Designing a minibinder against a Persicobacter N-acetyltransferase

The target is an N-acetyltransferase from Persicobacter, or possibly one domain of it.

Target sequence: MMEKRKIEQIHPVLCHRIRQQVMWPDQPLSFVQLDQDEEGIHHGYYTEDKLVGVLSWFFEDGKAQFRKFAVLPEFQSKGIGTELLTYGLDEMRRLSVKQVWCNARIEKSDFYTRFGLERTTERFQRKGKEYVIMRMNLT

Starting binder sequence: MEDLIEKLLKLAEDNDDIKVIPKEQPDEVFIFIQKGDIVLQMRVRKEDGKYYLSVRFENLEDIPNSVKDFEFSNLSEKDLEEIFEKAIEVLLK

Modelled complex:
Amino acid sequence: MMEKRKIEQIHPVLCHRIRQQVMWPDQPLSFVQLDQDEEGIHHGYYTEDKLVGVLSWFFEDGKAQFRKFAVLPEFQSKGIGTELLTYGLDEMRRLSVKQVWCNARIEKSDFYTRFGLERTTERFQRKGKEYVIMRMNLT
Amino acid sequence: MEDLIEKLLKLAEDNDDIKVIPKEQPDEVFIFIQKGDIVLQMRVRKEDGKYYLSVRFENLEDIPNSVKDFEFSNLSEKDLEEIFEKAIEVLLK
């Protein structure tokens, strides 16, 4: 049996439906579209020729922010998120990115520490949720 | 390859329903083209004087997306250009 798994760079339009389904199912598609989407690098996780997970990277001053990390609910807890972030971090290293960072929801931040991201003292609230900025140097 | 990207960008300028996003990276080039509900994704890599091309069509109307995937190895530059142009012709139809 061949298992068809691929992680590939994808067109940003492919991210929008998964972002909506996972993160904001009660909002219109435009709510999950980012102004910088065309300038970013977007990764898609495919299994059995189906796109089931996405992650987006945005660049400024030698740093890369990842955002909109989403895996379809029926595919969660199967290691897909780990594979997708690992792939993305390796790609940032190949592209000579010096630092990666994200705005992590506090209750989800432990996941990112396993990859080497560290919580900073920068915290903020948005739409009733608490976030911490997390960073990792890639050098 | 730069000539093909310039032609695609001109096509997008002349047609409001076509959007082209090229992404040049150190050892490969990605070209993403959307026309309506169809997304064409191409990835080109050169290794030892030969080209390797991945072509993917994805239909946004399907849930989950319908995907058609084609991979080509050991291409000459002429072969690469011919397959590339055929993929664009399929998209534009």
């Amino acid at each position: 049996m061949m298992e068809k798994r691929k992680i590939e760079q994808i067109h940003p339009v492919l991210c929008h439906r998964i972002r909506q389904q996972v993160m904001w199912p009660d909002q219109p598609l435009s709510f999950v579209q980012l102004d910088q989407d065309e300038e970013g690098i977007h990764h898609g996780y495919y299994t059995e020729d189906k796109l089931v997970g996405v992650l987006s990277w945005f660049f400024e001053d030698g740093k890369a922010q990842f955002r909109k990390f989403a895996v379809l609910p029926e595919f969660q807890s199967k290691g897909i998120g780990t594979e997708l972030l690992t792939y993305g971090l390796d790609e940032m290293r190949r592209l000579s990115v010096k630092q990666v960072w994200c705005n992590a929801r506090i209750e989800k931040s432990d996941f990112y520490t396993r990859f080497g991201l560290e919580r900073t003292t920068e915290r903020f609230q948005r739409k009733g949720k608490e976030y911490v900025i997390m960073r990792m140097n890639l050098t | 390859m730069e000539d093909l990207i310039e032609k695609l960008l001109k096509l997008a300028e002349d047609n409001d329903d076509i959007k082209v996003i090229p992404k040049e990276q150190p050892d490969e080039v990605f070209i993403f083209i959307q026309k309506g509900d169809i997304v064409l994704q191409m990835r080109v890599r050169k290794e030892d004087g030969k080209y390797y091309l991945s072509v993917r069509f994805e239909n946004l109307e399907d849930i989950p997306n319908s995907v058609k995937d084609f991979e080509f190895s050991n291409l000459s530059e002429k072969d690469l250009e011919e397959i590339f142009e055929k993929a664009i012709e399929v998209l534009l139809k």

All structures and binding effects described here are computed estimates that only experiments could confirm.

The first design makes the replacement E61→N in a binder loop, where the glutamate has no stable contact with the target. The predicted effect is positive, and this becomes the baseline. N61 only grazes target R17, but binder I63 now rests against target L14, and binder P64 forms a backbone hydrogen bond with target L51. The gain probably comes from how the surrounding loop settles.

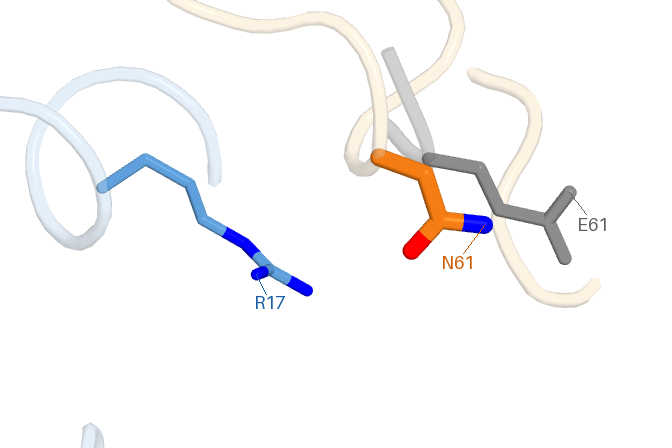
E61→N beside target R17, with the old side chain in gray, the new one in orange and the target in blue. In every panel, a dashed line is a polar contact in that particular model; the text counts only contacts that most of the models share.

D69→Y replaces a binder strand aspartate that forms a salt bridge with target K6 and lies near the like charge of target E8. The design ranks about level with the baseline, so D69 stays. Tyrosine lies against both target residues, and this packing, with relief of the repulsion, may offset the lost salt bridge.

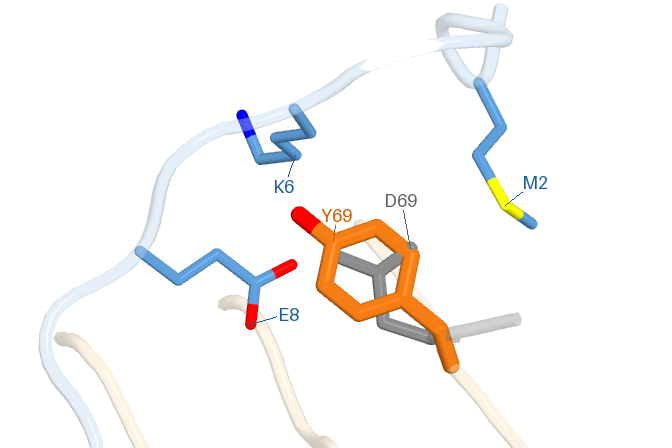
D69→Y with target M2, K6 and E8.

On the binder's second strand, F32→H changes a ring that covers target Q9, I10 and H11. By the model, this design is much less likely to bind. Histidine touches the same residues and adds a hydrogen bond to the target H11 backbone, but the recently gained contacts of binder I63 and P64 disappear. A smaller, more polar ring seems a poor substitute for phenylalanine's broad nonpolar face.

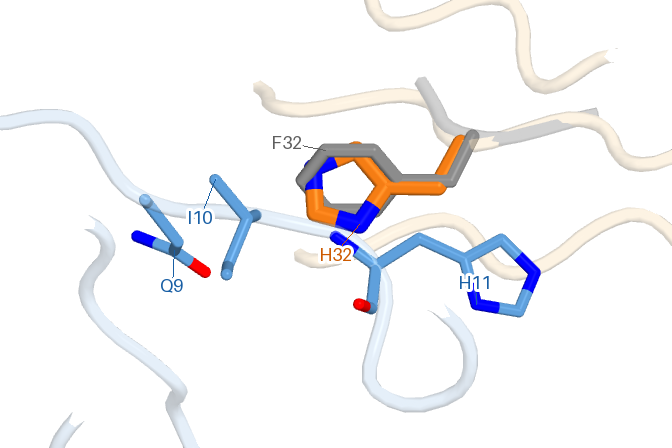
F32→H against target Q9, I10 and H11.

L60→I alters a binder loop leucine that touches V13, L14 and R17 on a target helix. It ranks higher and is carried forward. Isoleucine keeps target V13 and R17 but gives up L14, while binder I63 gains contact with target L51. Branching closer to the backbone may help position the loop while keeping it hydrophobic.

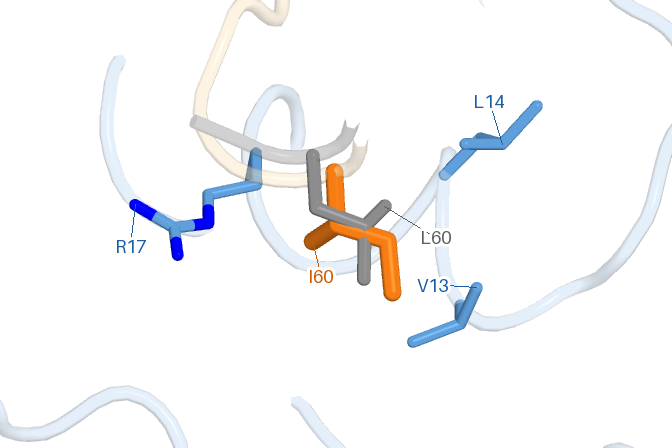
L60→I with target V13, L14 and R17.

E28→H replaces a glutamate on the binder's second strand that pairs with target R94, close to the acidic target E91. The predicted effect is strongly negative. Histidine makes no lasting target contact, and binder I60 and I63 lose packing as well. The salt bridge appears to be worth more than any relief from the neighboring negative charge.

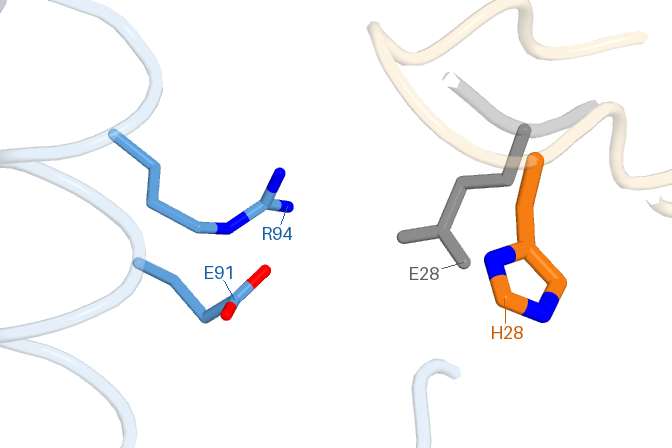
E28→H with target E91 and R94.

On the binder's fifth strand, S66→L replaces a serine that sits against target Y46 and K50 and shares a backbone hydrogen bond with target D49. The design ranks far lower. Leucine holds none of these contacts, and the bond from binder P64 to target L51 also goes. Leucine's particular shape may keep the backbones from meeting here.

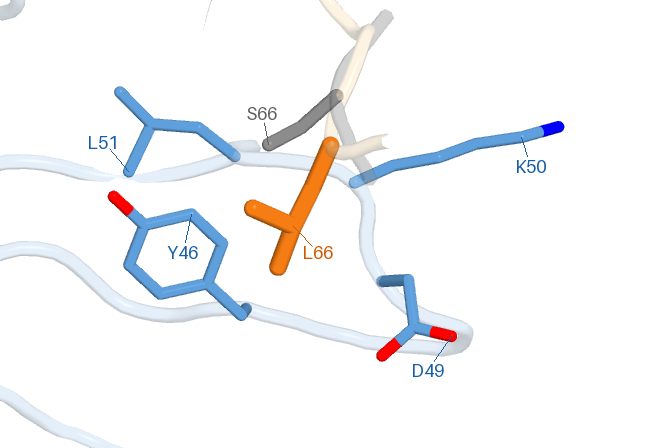
S66→L with target Y46, D49, K50 and L51.

R56→I removes an arginine on the binder's fourth strand that forms a salt bridge with target E8, leans on target Y46 and lies near the positive target K6. The model makes this design much less likely to bind. Isoleucine has no persistent contact, and although binder R43 takes up the pairing with target E8, that does not rescue the design. Arginine's reach and charge probably both matter.

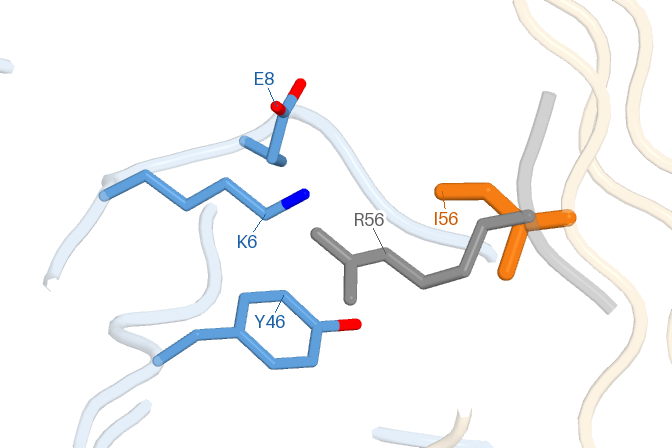
R56→I with target K6, E8 and Y46.

F32→I returns to the binder phenylalanine lying over target Q9, I10 and H11. It ranks far below the baseline. Isoleucine reaches only H11, and binder I21 and K23 lose contacts on the neighboring strand. Taken with the histidine result, this suggests that the site needs a side chain that is both large and nonpolar.

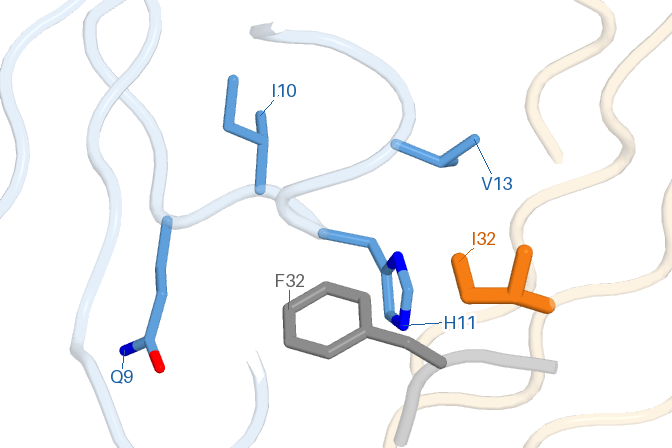
F32→I with target Q9, I10, H11 and V13.

P26→R changes a binder loop proline that only brushes target R94 and L95. The predicted effect is neutral, and proline is kept. Arginine donates a hydrogen bond to the backbone of target R94 but also approaches that residue's positive charge, so the effects may cancel.

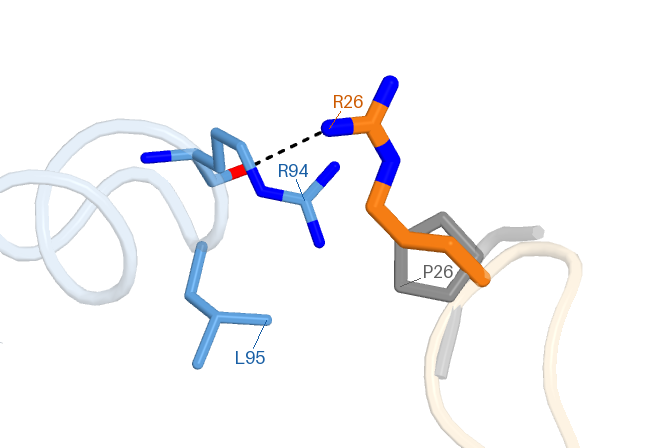
P26→R beside target R94 and L95.

The next design combines E28→D and Q41→E. Binder E28 pairs with target R94, while binder Q41, on the third strand, touches target I10 and hydrogen-bonds to target Y46 and the H11 backbone. Together the replacements rank lower. The shorter D28 scarcely reaches R94, and E41 keeps the I10 and H11 contacts but not the bond to Y46. Either loss could contribute, and this design cannot separate them.

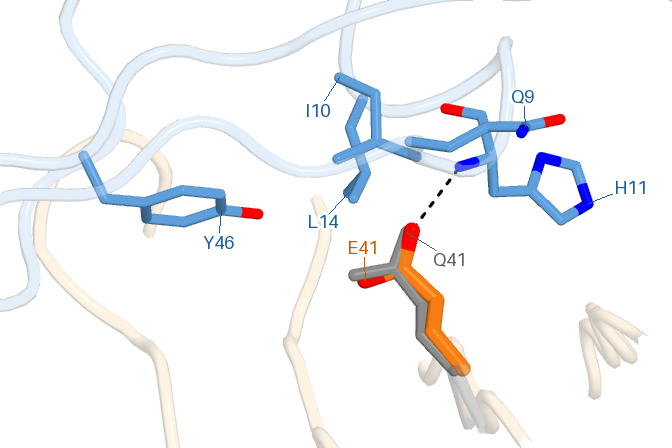
Q41→E, one of the paired replacements, with target Q9, I10, H11, L14 and Y46.

P26→K puts lysine in place of the binder proline that skims target R94 and L95. This design is less likely to bind, by the model. Lysine rests on L95 without the backbone bond that arginine made, and binder Q41 loses its bond to target Y46. A positive charge near target R94 may need such compensation, though the contacts do not clearly explain the difference.

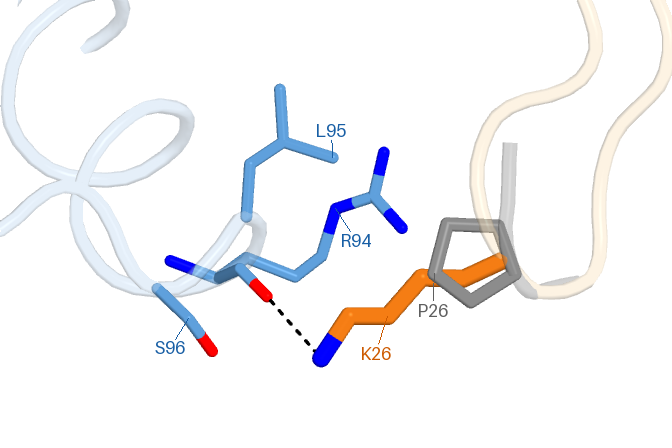
P26→K beside target R94, L95 and S96.

Q41→E is now made alone, at the binder glutamine that contacts target I10, H11 and Y46. The predicted effect is negative. Glutamate retains only the bond to the H11 backbone, and a charge may be poorly accommodated in this partly nonpolar patch. This replacement is thus unfavorable by itself, which leaves the cost of E28→D uncertain.

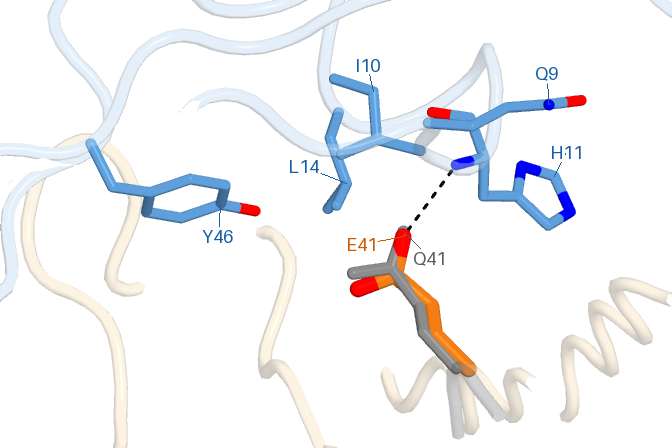
Q41→E alone, with target Q9, I10, H11, L14 and Y46.

E58→Y replaces a glutamate on the binder's fourth strand that touches target L14 and hydrogen-bonds to target Y46. The result ranks far lower. Tyrosine keeps the L14 contact but loses the bond, and binder Q41 comes away from target I10, H11 and Y46. The bulky ring probably crowds its neighbor.

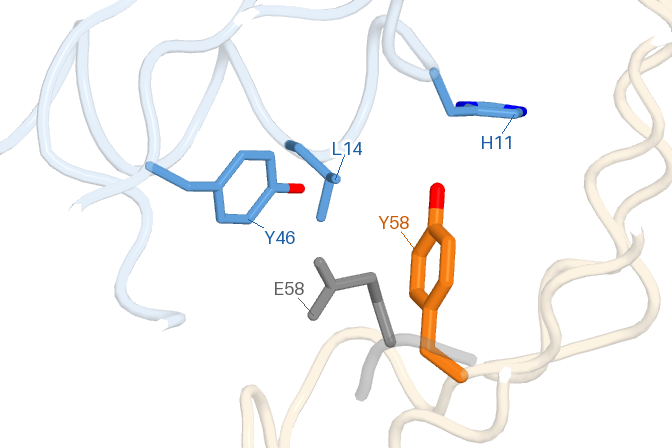
E58→Y with target H11, L14 and Y46.

Q41→T and S66→I are made together. The binder glutamine contacts target I10, H11 and Y46, and the serine touches target Y46 and K50 while bonding to the D49 backbone. By the model, this design is more likely to bind, and both replacements enter the baseline. T41 makes only glancing contact with target Q9, whereas I66 packs against target Y46 and D49 and preserves the backbone bond. Beta-branched residues suit strands, which may be why isoleucine holds where leucine did not, but neither replacement can be credited alone. The old glutamine contacts are evidently dispensable in this combination.

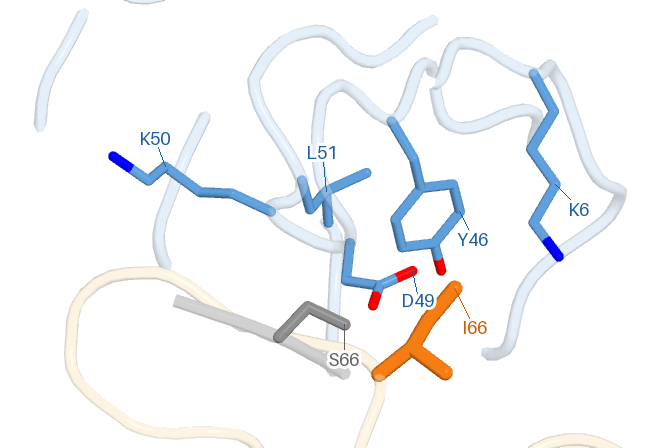
S66→I, one of the paired replacements, with target K6, Y46, D49, K50 and L51.

E58→L changes the binder glutamate that, in this baseline, both touches and hydrogen-bonds to target Y46. The design ranks lower. Leucine still touches Y46 but cannot form the bond, and the binder shifts, with its I21 and K23 losing hold of target E38. Since tyrosine also lost this bond, it may help fix the binder's position.

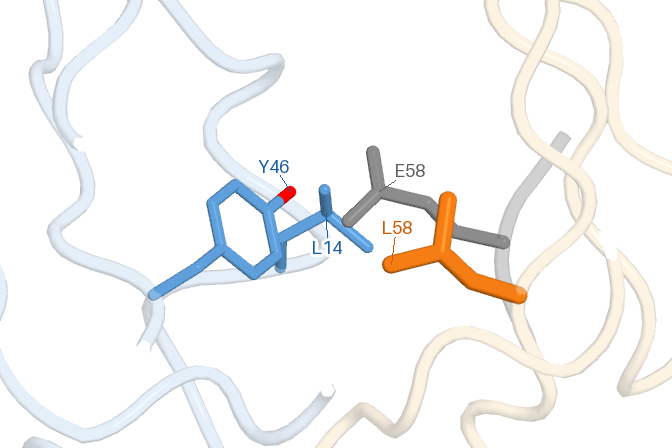
E58→L with target L14 and Y46.

F30→E replaces a ring on the binder's second strand that lies against target Q9. The predicted effect is large and negative. Glutamate hardly meets Q9, and binder I21 and K23 lose contacts around target P12, E38 and E39. The flat ring probably supplies a packing surface that a flexible, charged side chain cannot.

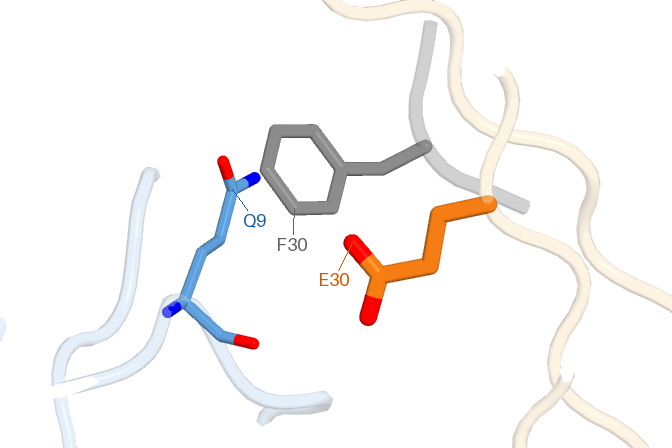
F30→E beside target Q9.

P64→M alters a binder loop proline that nestles among target L14, R17 and L51 and bonds to the L51 backbone. The model rates this design much less likely to bind. Methionine only skirts target D49 and K50, and binder D62 loses its salt bridge with target R17. Proline's rigidity may be what holds the loop in a fitting shape.

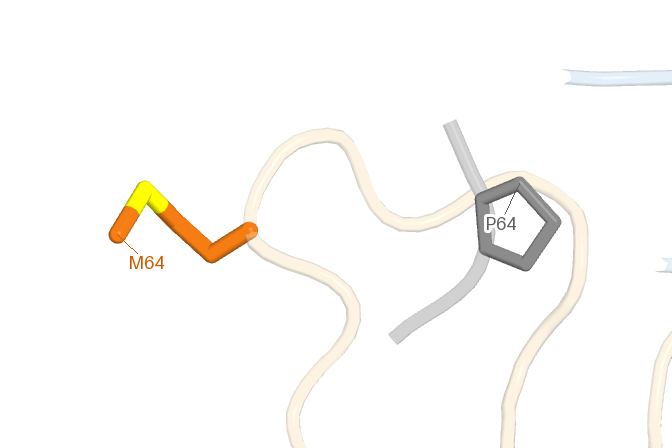
P64→M, with the old binder laid onto the new pose.

P64→V tries a compact side chain at the same binder proline, which contacts target L14, R17 and L51. It ranks far below the baseline. Valine makes no consistent target contact, and binder D62 loses its links to target R17 and Q21. With both a long and a short hydrophobic residue disfavored, proline's ring and backbone geometry seem to be the important features.

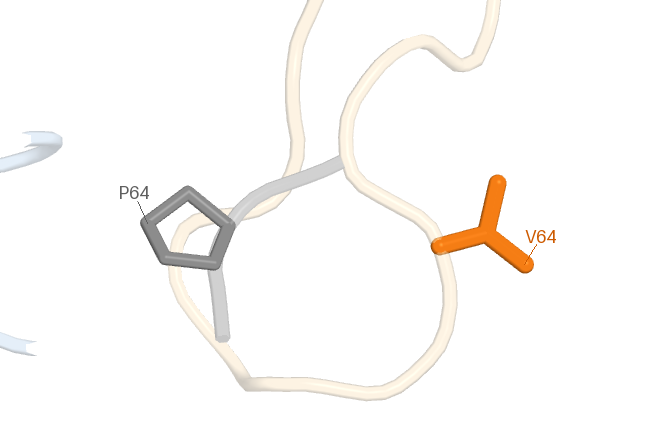
P64→V, with the old binder superimposed on the new pose.

On the binder's first strand, I21→L changes a residue that touches target P12 and E38. The predicted effect is positive, and the replacement is kept. Leucine retains only the E38 contact, while binder I60 gains target L14 and binder Q34 leaves target H11. A small adjustment in fit is possible, but these contacts do not readily explain the gain.

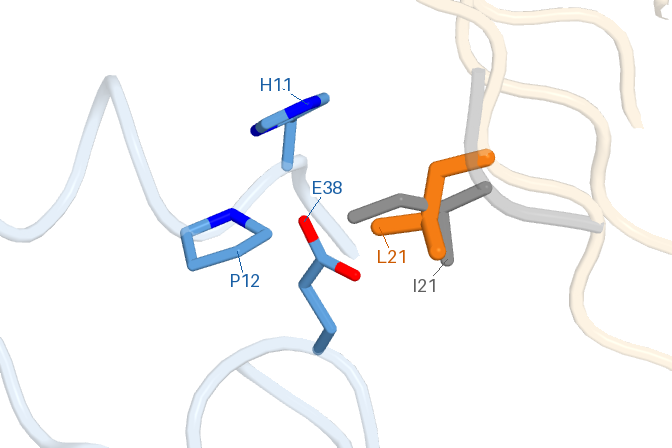
I21→L with target H11, P12 and E38.

The best design overall carries I21→L, Q41→T, L60→I, E61→N and S66→I. It ranks far higher than the starting binder, and its interface is predicted with confidence.

Final binder sequence: MEDLIEKLLKLAEDNDDIKVLPKEQPDEVFIFIQKGDIVLTMRVRKEDGKYYLSVRFENINDIPNIVKDFEFSNLSEKDLEEIFEKAIEVLLK

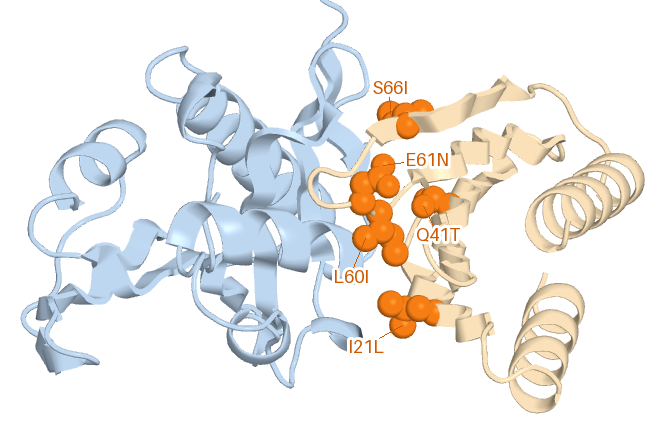
The final complex, with the target in pale blue, the binder in pale orange and the side chains that differ from the start as orange spheres.

Against this target, the predictions favor large nonpolar rings at binder positions 30 and 32, covering the target stretch from Q9 to H11. They also favor a binder loop shaped to fit target V13, L14, R17 and L51, with isoleucine at 60, asparagine at 61 and, above all, proline at 64. Backbone hydrogen bonds from binder 64 and 66 to target L51 and D49 appear worth protecting. Serine and isoleucine at 66 both allow the D49 bond, and isoleucine paired with threonine at 41 is preferred.

Around these contacts, the predictions favor matched polar partners: binder E28 for target R94, binder R56 for target E8 and binder E58 for the hydroxyl of target Y46. Leucine is preferred to isoleucine at binder 21, near where binder K23 bonds to the target backbone from E38 to G40. Binder positions 69 and 26 tolerate tyrosine and arginine respectively, without predicted gain. The changes to avoid, by the model, are shrinking the phenylalanines or making them polar, removing those matched partners, replacing P64, and placing lysine at binder 26, glutamate at 41 or leucine at 66.